This site on a RidA family protein asked a binder to satisfy two kinds of chemistry at once: a nonpolar patch formed by helix and strand side chains, and flanking loops that offered serines, arginines and exposed backbone for hydrogen bonding. The binder was a nanobody, numbered sequentially along its chain rather than by an antibody scheme. All structures and binding effects described here were predicted, not measured.

Target sequence: MSMWHLDPSDRVSSPAFSEGTAIEGATRLVMVGGQNGTDADGRISGDLAAQTVQALRNVLSVLALGAATADDVLKLTVYLTADADPSTAFRAASEVWGSRRTAVTVLKVAGFARHEALVEIEAFAAVHTPERKATS

Starting nanobody: EVQLVESGGGLVQPGGSLRLSCAASDYRGSDYTAGWYRQAPGKGREFVAAIGSGGSTDYADSVKGRFTISRDNSKNTVYLQMNSLRAEDTAVYYCAAGGAFVPGSLYWGQGTQVTVSS

Co-folded model of the target and the binder:
Amino acid sequence: MSMWHLDPSDRVSSPAFSEGTAIEGATRLVMVGGQNGTDADGRISGDLAAQTVQALRNVLSVLALGAATADDVLKLTVYLTADADPSTAFRAASEVWGSRRTAVTVLKVAGFARHEALVEIEAFAAVHTPERKATS
Amino acid sequence: EVQLVESGGGLVQPGGSLRLSCAASDYRGSDYTAGWYRQAPGKGREFVAAIGSGGSTDYADSVKGRFTISRDNSKNTVYLQMNSLRAEDTAVYYCAAGGAFVPGSLYWGQGTQVTVSS
Repeated sequence: MSMWHLDPSDRVSSPAFSEGTAIEGATRLVMVGGQNGTDADGRISGDLAAQTVQALRNVLSVLALGAATADDVLKLTVYLTADADPSTAFRAASEVWGSRRTAVTVLKVAGFARHEALVEIEAFAAVHTPERKATS
Repeated sequence: EVQLVESGGGLVQPGGSLRLSCAASDYRGSDYTAGWYRQAPGKGREFVAAIGSGGSTDYADSVKGRFTISRDNSKNTVYLQMNSLRAEDTAVYYCAAGGAFVPGSLYWGQGTQVTVSS
């Protein structure tokens, strides 16, 4: 088993995320820089829900380039504009992310480099690939 | 204030089945991830299963294939179907609900006892 959840058993926990995640024996680390709701043409459009879905899909696409999946993600960090409703972003995220209990930080910020952006999501993933070279 | 009320616990023989229900009194349904936890005597609470607002599920390894979580948003109710029950499943089962991006929005029930004994 490569990744496990760090949820204290002596206090109340949320079913929506973990307090922490850990991995032993990671062979590849994948860092996904902040993703906005940017489409294939480089445009950011739509409301918070639409932008959150697209941002998470962009996170998944970058993970795939590093041969990682959402199941390899130890930590998400979600940045929202000051006026954004976190519950709206969460509902939208569930369509892409499901009920994975990833460690999550959610922050409200004054703004992003792209003024049309309502959300930015970054991820940290780690992959454990069982060692095979010693025998092959 | 949201209150979560569990029901459906009881005494059952090994191999038996029970269905737990968790009803919300003022629960705005699909905005939350719902889940079940359990606590055996002398142990800490452990995760059992969760279901997201879109219906995606997650299970502890110890219950995969035996337990099924589901939700009916029209009734503000979450269910845990427990099959092939074992003695080690004996515990108080608690319903919980929370938002991933809203950490202070966490609700917790009073628990329902499940006892698996011959």

In the starting model, binder F101 in CDR3 lay against target V78, P86, A89, F90, A93, V104 and V106. Binder T33, Y37, A96, L106 and W108 lined the target loop from V12 to A16, while CDR2 hydrogen-bonded to target S99. Binder D31 and D58 formed salt bridges with target R91 and R101, respectively. Each round edited the current lead, initially this design.

In the first round, A34L+D58E was predicted to be tolerated, with no net gain, and was not kept. The longer E58 in CDR2 preserved the salt bridge to target R101 and added hydrogen bonds to that residue's backbone and to target H5. Losses elsewhere, including the bond from binder T57 to target S99, may have offset this. CDR1 position 34 only grazed target P15 with either side chain.

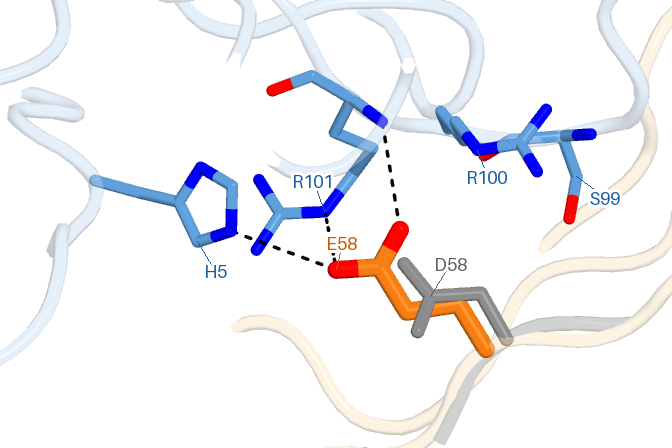
D58E beside target H5, S99, R100 and R101, with the old side chain gray, the new one orange and target residues blue. The close-ups each come from a single predicted structure, whose polar contacts are dashed; only those that persist from model to model count as bonds in the text.

G99N was predicted to be advantageous and became the current lead. The CDR3 glycine had only skimmed the target, whereas asparagine hydrogen-bonded to target S87 and rested against F90. A short amide probably suited this meeting of polar and aromatic groups, outweighing the loss of the salt bridge between binder D58 and target R101.

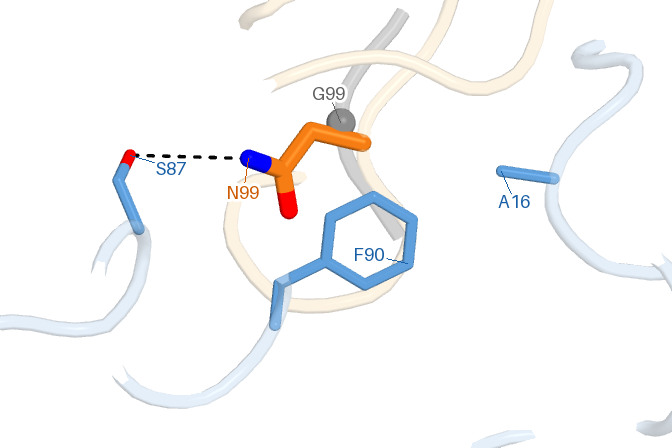
G99N with target A16, S87 and F90.

The CDR2 pair I51P+G52L was predicted to be damaging and was dropped. Binder L52 reached target R100 and the D58 salt bridge returned, but binder S56 lost its hydrogen bonds with target S99, as did framework R45 with target S9. Either the proline or the bulkier leucine may have shifted the backbone alignment those bonds required.

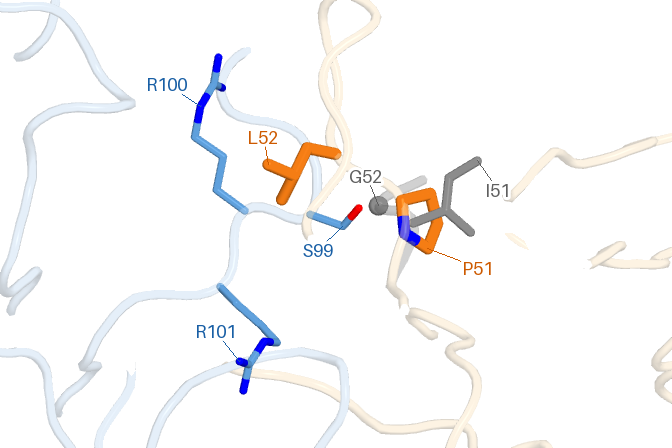
I51P+G52L near target S99, R100 and R101, with the old binder laid onto the new pose.

Next, S56K+G98N was predicted to be severely damaging. Binder S56 had hydrogen-bonded with target S99, and G98 in CDR3 had sat just off target S14, P15, A16 and F90. The variant could not be placed reliably on the target, so lost bonds and crowding were only possible explanations.

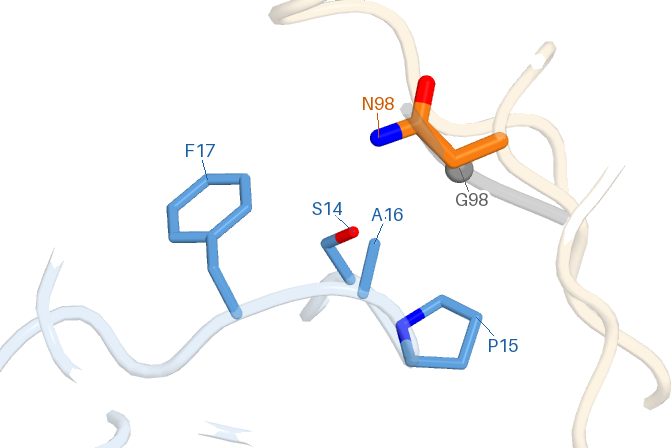
G98N laid onto the earlier pose, beside target S14, P15, A16 and F17.

G35V+A100P was also predicted to be strongly damaging, leaving no dependable model of the complex. Binder A100 had nestled among target A16, F17 and F90, while G35 in CDR1 had brushed target P15. Proline may have distorted CDR3, or the branched valine may have lacked room.

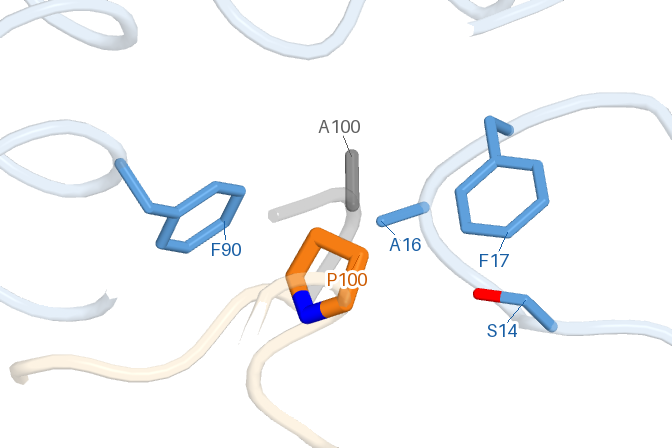
A100P with target S14, A16, F17 and F90.

The sixth round, T33D+D58T, was predicted to be highly damaging. Binder T33 in CDR1 had lain against target P15 and A16, whereas D58 by then made only glancing contacts. A carboxylate facing nonpolar residues was a plausible cause, but no trustworthy pose emerged to support that reading.

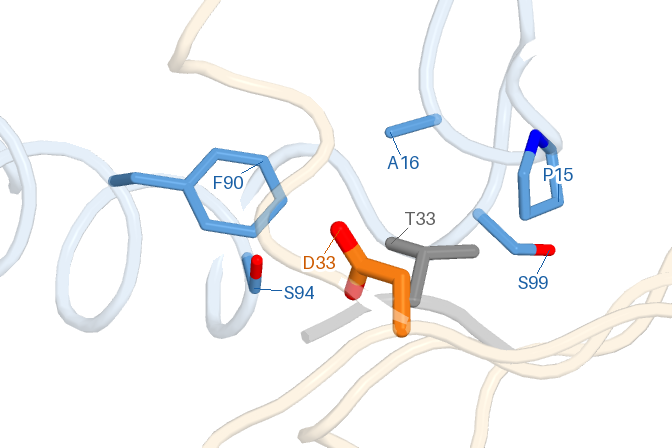
T33D laid onto the earlier pose, near target P15, A16, F90, S94 and S99.

Within CDR3, G98L+A100Y was predicted to be severely damaging. Large side chains replaced two small residues next to target A16 and F90, and the binding geometry became uncertain. Although both substitutions added hydrophobic surface, the loop may have lain too close to the target to accommodate them.

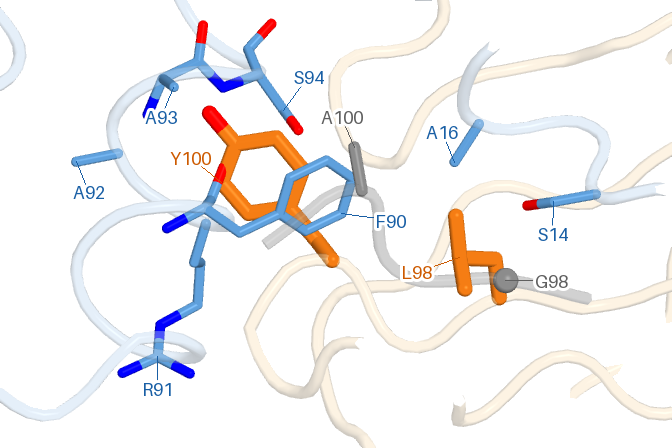
G98L+A100Y laid onto the earlier pose, with target S14, A16 and F90 through S94.

A50S was predicted to be tolerated, leaving the current lead unchanged. Alanine and serine alike made only marginal contact with target P15 and S99 from this CDR2 position, so the added hydroxyl apparently found no useful partner.

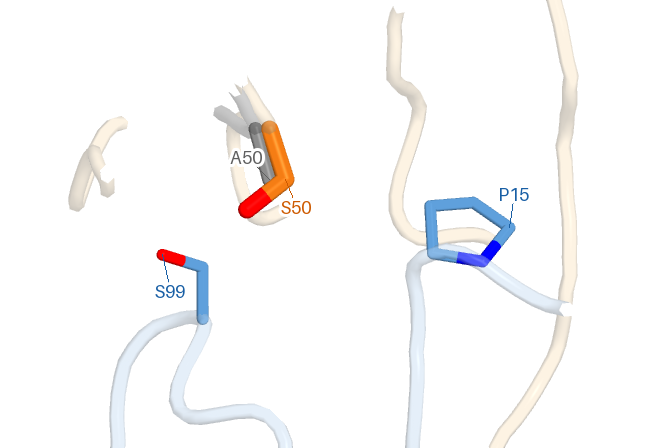
A50S with target P15 and S99.

In round nine, G52P+G98R was predicted to be strongly damaging. The two binder glycines had lain near target S99 and the S14 to A16 loop, respectively, and no credible complex remained after their replacement. Amide, aliphatic and basic residues at binder position 98 had now all accompanied large losses, suggesting a need for glycine, though none had been tested alone.

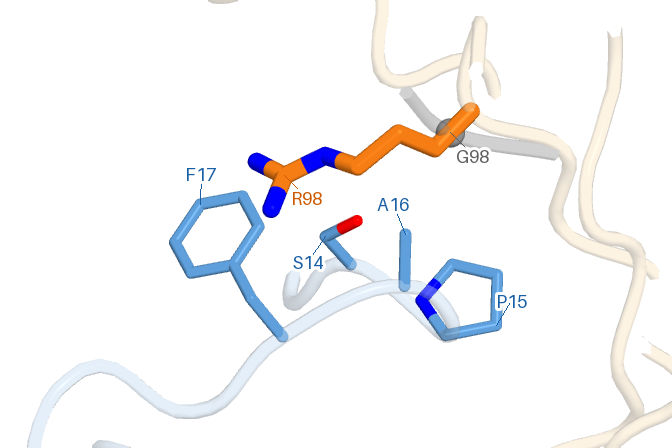
G98R laid onto the earlier pose, beside target S14, P15, A16 and F17.

D58N+P103K was predicted to be advantageous, and both edits were carried forward. In CDR3, K103 retained the proline's contact with target F17 and added a hydrogen bond to the backbone of target V104, consistent with lysine's nonpolar stem and polar tip. In CDR2, the backbone of N58 bonded to target S99. Either edit, or both, could have supplied the gain.

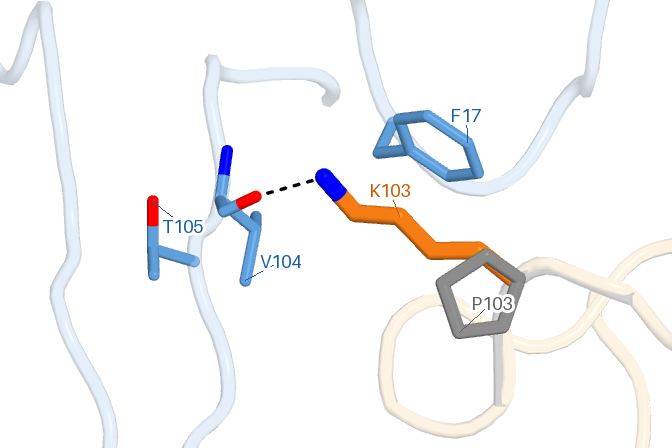
P103K with target F17, V104 and T105.

The pair I51T+V102S was predicted to be tolerated but brought no improvement and was set aside. Serine gave up most of binder V102's contact with target P86, position 51 stayed at the fringe of target S99, and binder S56 lost its backbone bond to that serine. These particular contacts appeared dispensable.

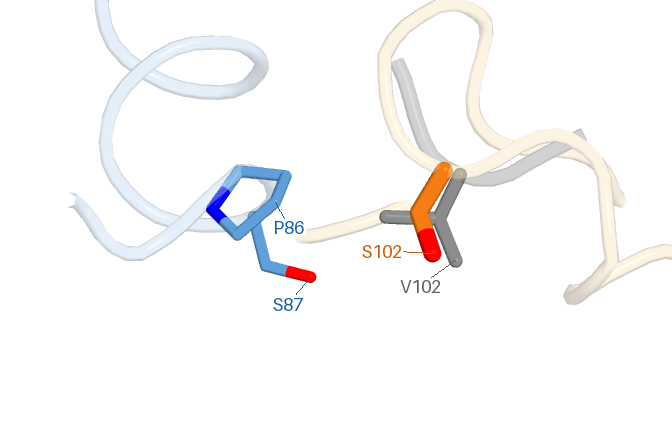
V102S with target P86 and S87.

Round twelve, G52S+S105E, was predicted to be advantageous and gave the new current lead. Binder S52 settled against target G98 and S99, perhaps filling a small gap without the disruption seen in the leucine-containing variant. In CDR3, position 105 went from no stable contact to a faint one with target S87. The contacts pointed toward S52, but the edits were not separated.

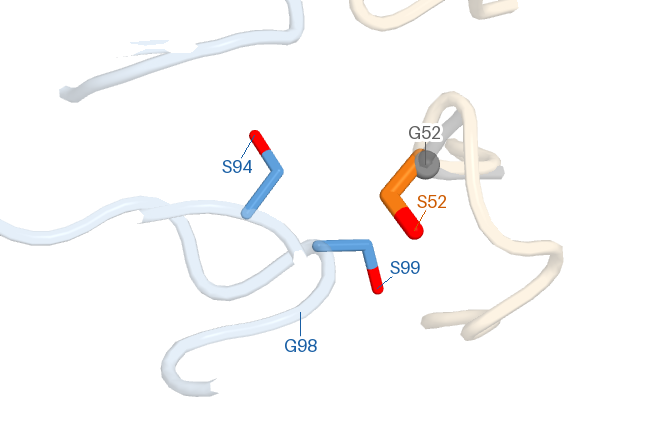
G52S with target S94, G98 and S99.

A100K+F101Y was predicted to be severely damaging. Binder K100 reached target V104 and the backbone of target R100 but left F17. Binder Y101 lost the phenylalanine's contact with target V104, and the backbone bond between binder R45 and target S9 disappeared. Placing a charge and a hydroxyl in the nonpolar patch probably cost more than the new hydrogen bond returned.

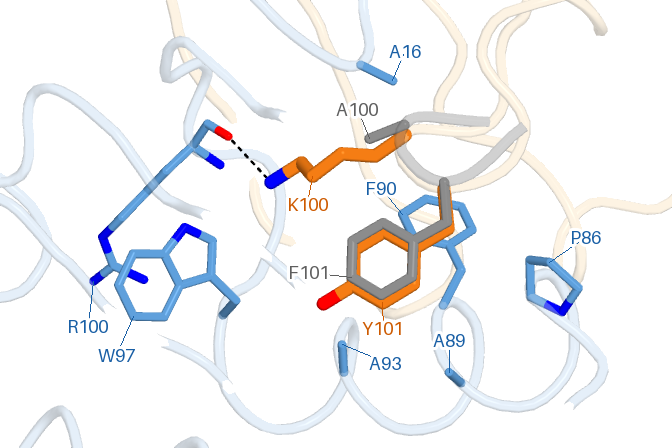
A100K+F101Y among target A16, P86, A89, F90, A93, W97 and R100.

The following round, R28W+I51Y, was predicted to be damaging. Tryptophan removed a positive CDR1 charge from the vicinity of target R91, but neither new aromatic residue engaged the target consistently. Binder S56 lost its backbone bond to target S99, yet that loss had been tolerated earlier, so the contacts did not clearly explain the outcome.

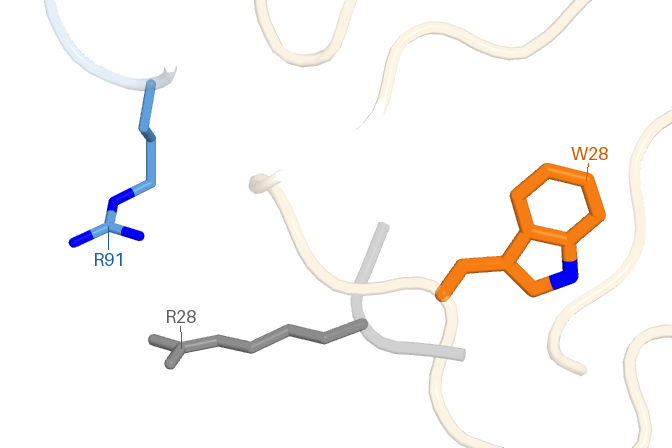
R28W with target R91.

R28Q+T57Q was predicted to be tolerated, with no overall change, and was not adopted. Binder Q28 removed the like-charge pairing with target R91, while backbone hydrogen bonds from binder positions 57 and 45 to target S99 and S9 were lost. Any electrostatic relief may have been cancelled by those losses.

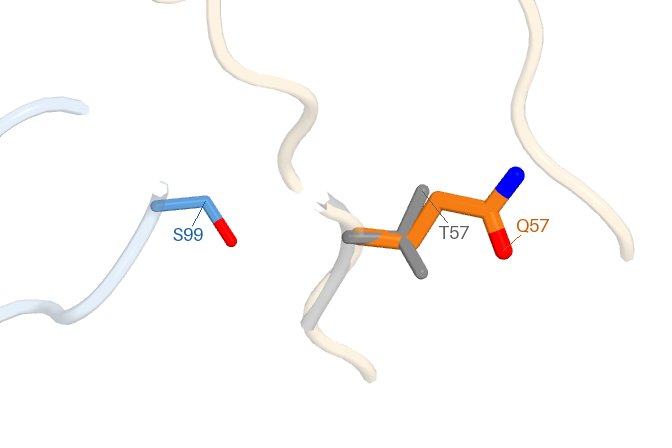
T57Q with target S99.

On its own, A100M was predicted to be damaging. Methionine kept the contacts with target A16 and F90 and extended to W97 and V104, but gave up F17. Together with the paired proline, tyrosine and lysine variants, this suggested that alanine's compact fit mattered more than additional nonpolar contact.

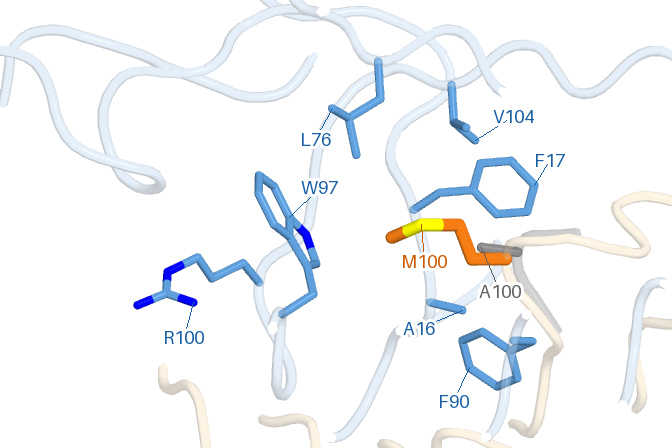
A100M among target A16, F17, L76, F90, W97, R100 and V104.

The best design overall was therefore the one from round twelve, carrying G52S+D58N+G99N+P103K+S105E. Together these edits were predicted to be strongly advantageous over the start, and the interface was modelled with confidence.

Final nanobody: EVQLVESGGGLVQPGGSLRLSCAASDYRGSDYTAGWYRQAPGKGREFVAAISSGGSTNYADSVKGRFTISRDNSKNTVYLQMNSLRAEDTAVYYCAAGNAFVKGELYWGQGTQVTVSS

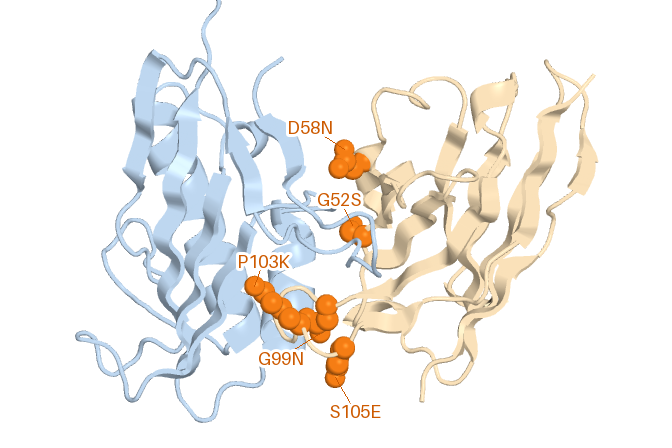
The final complex, with the target pale blue, the binder pale orange and side chains that differ from the start as orange spheres.

For this target, the predictions favored a CDR3 that set F101 into the nonpolar patch, kept G98 and A100 small, and flanked them with residues able both to pack and to hydrogen-bond: N99 at target S87 and F90, and K103 at target F17 and V104. The preferred CDR2 met target G98 and S99 with compact polar residues, S52, S56, T57 and N58, and needed no salt bridge to target R101. The favored binder also retained T33 and Y37 against the loop around target P15, and D31 opposite target R91. The predictions disfavored a larger residue at binder position 100 and, on evidence from paired edits only, any side chain at 98, an acid at 33, a hydroxyl on the ring at 101, and proline or added bulk at 51 and 52.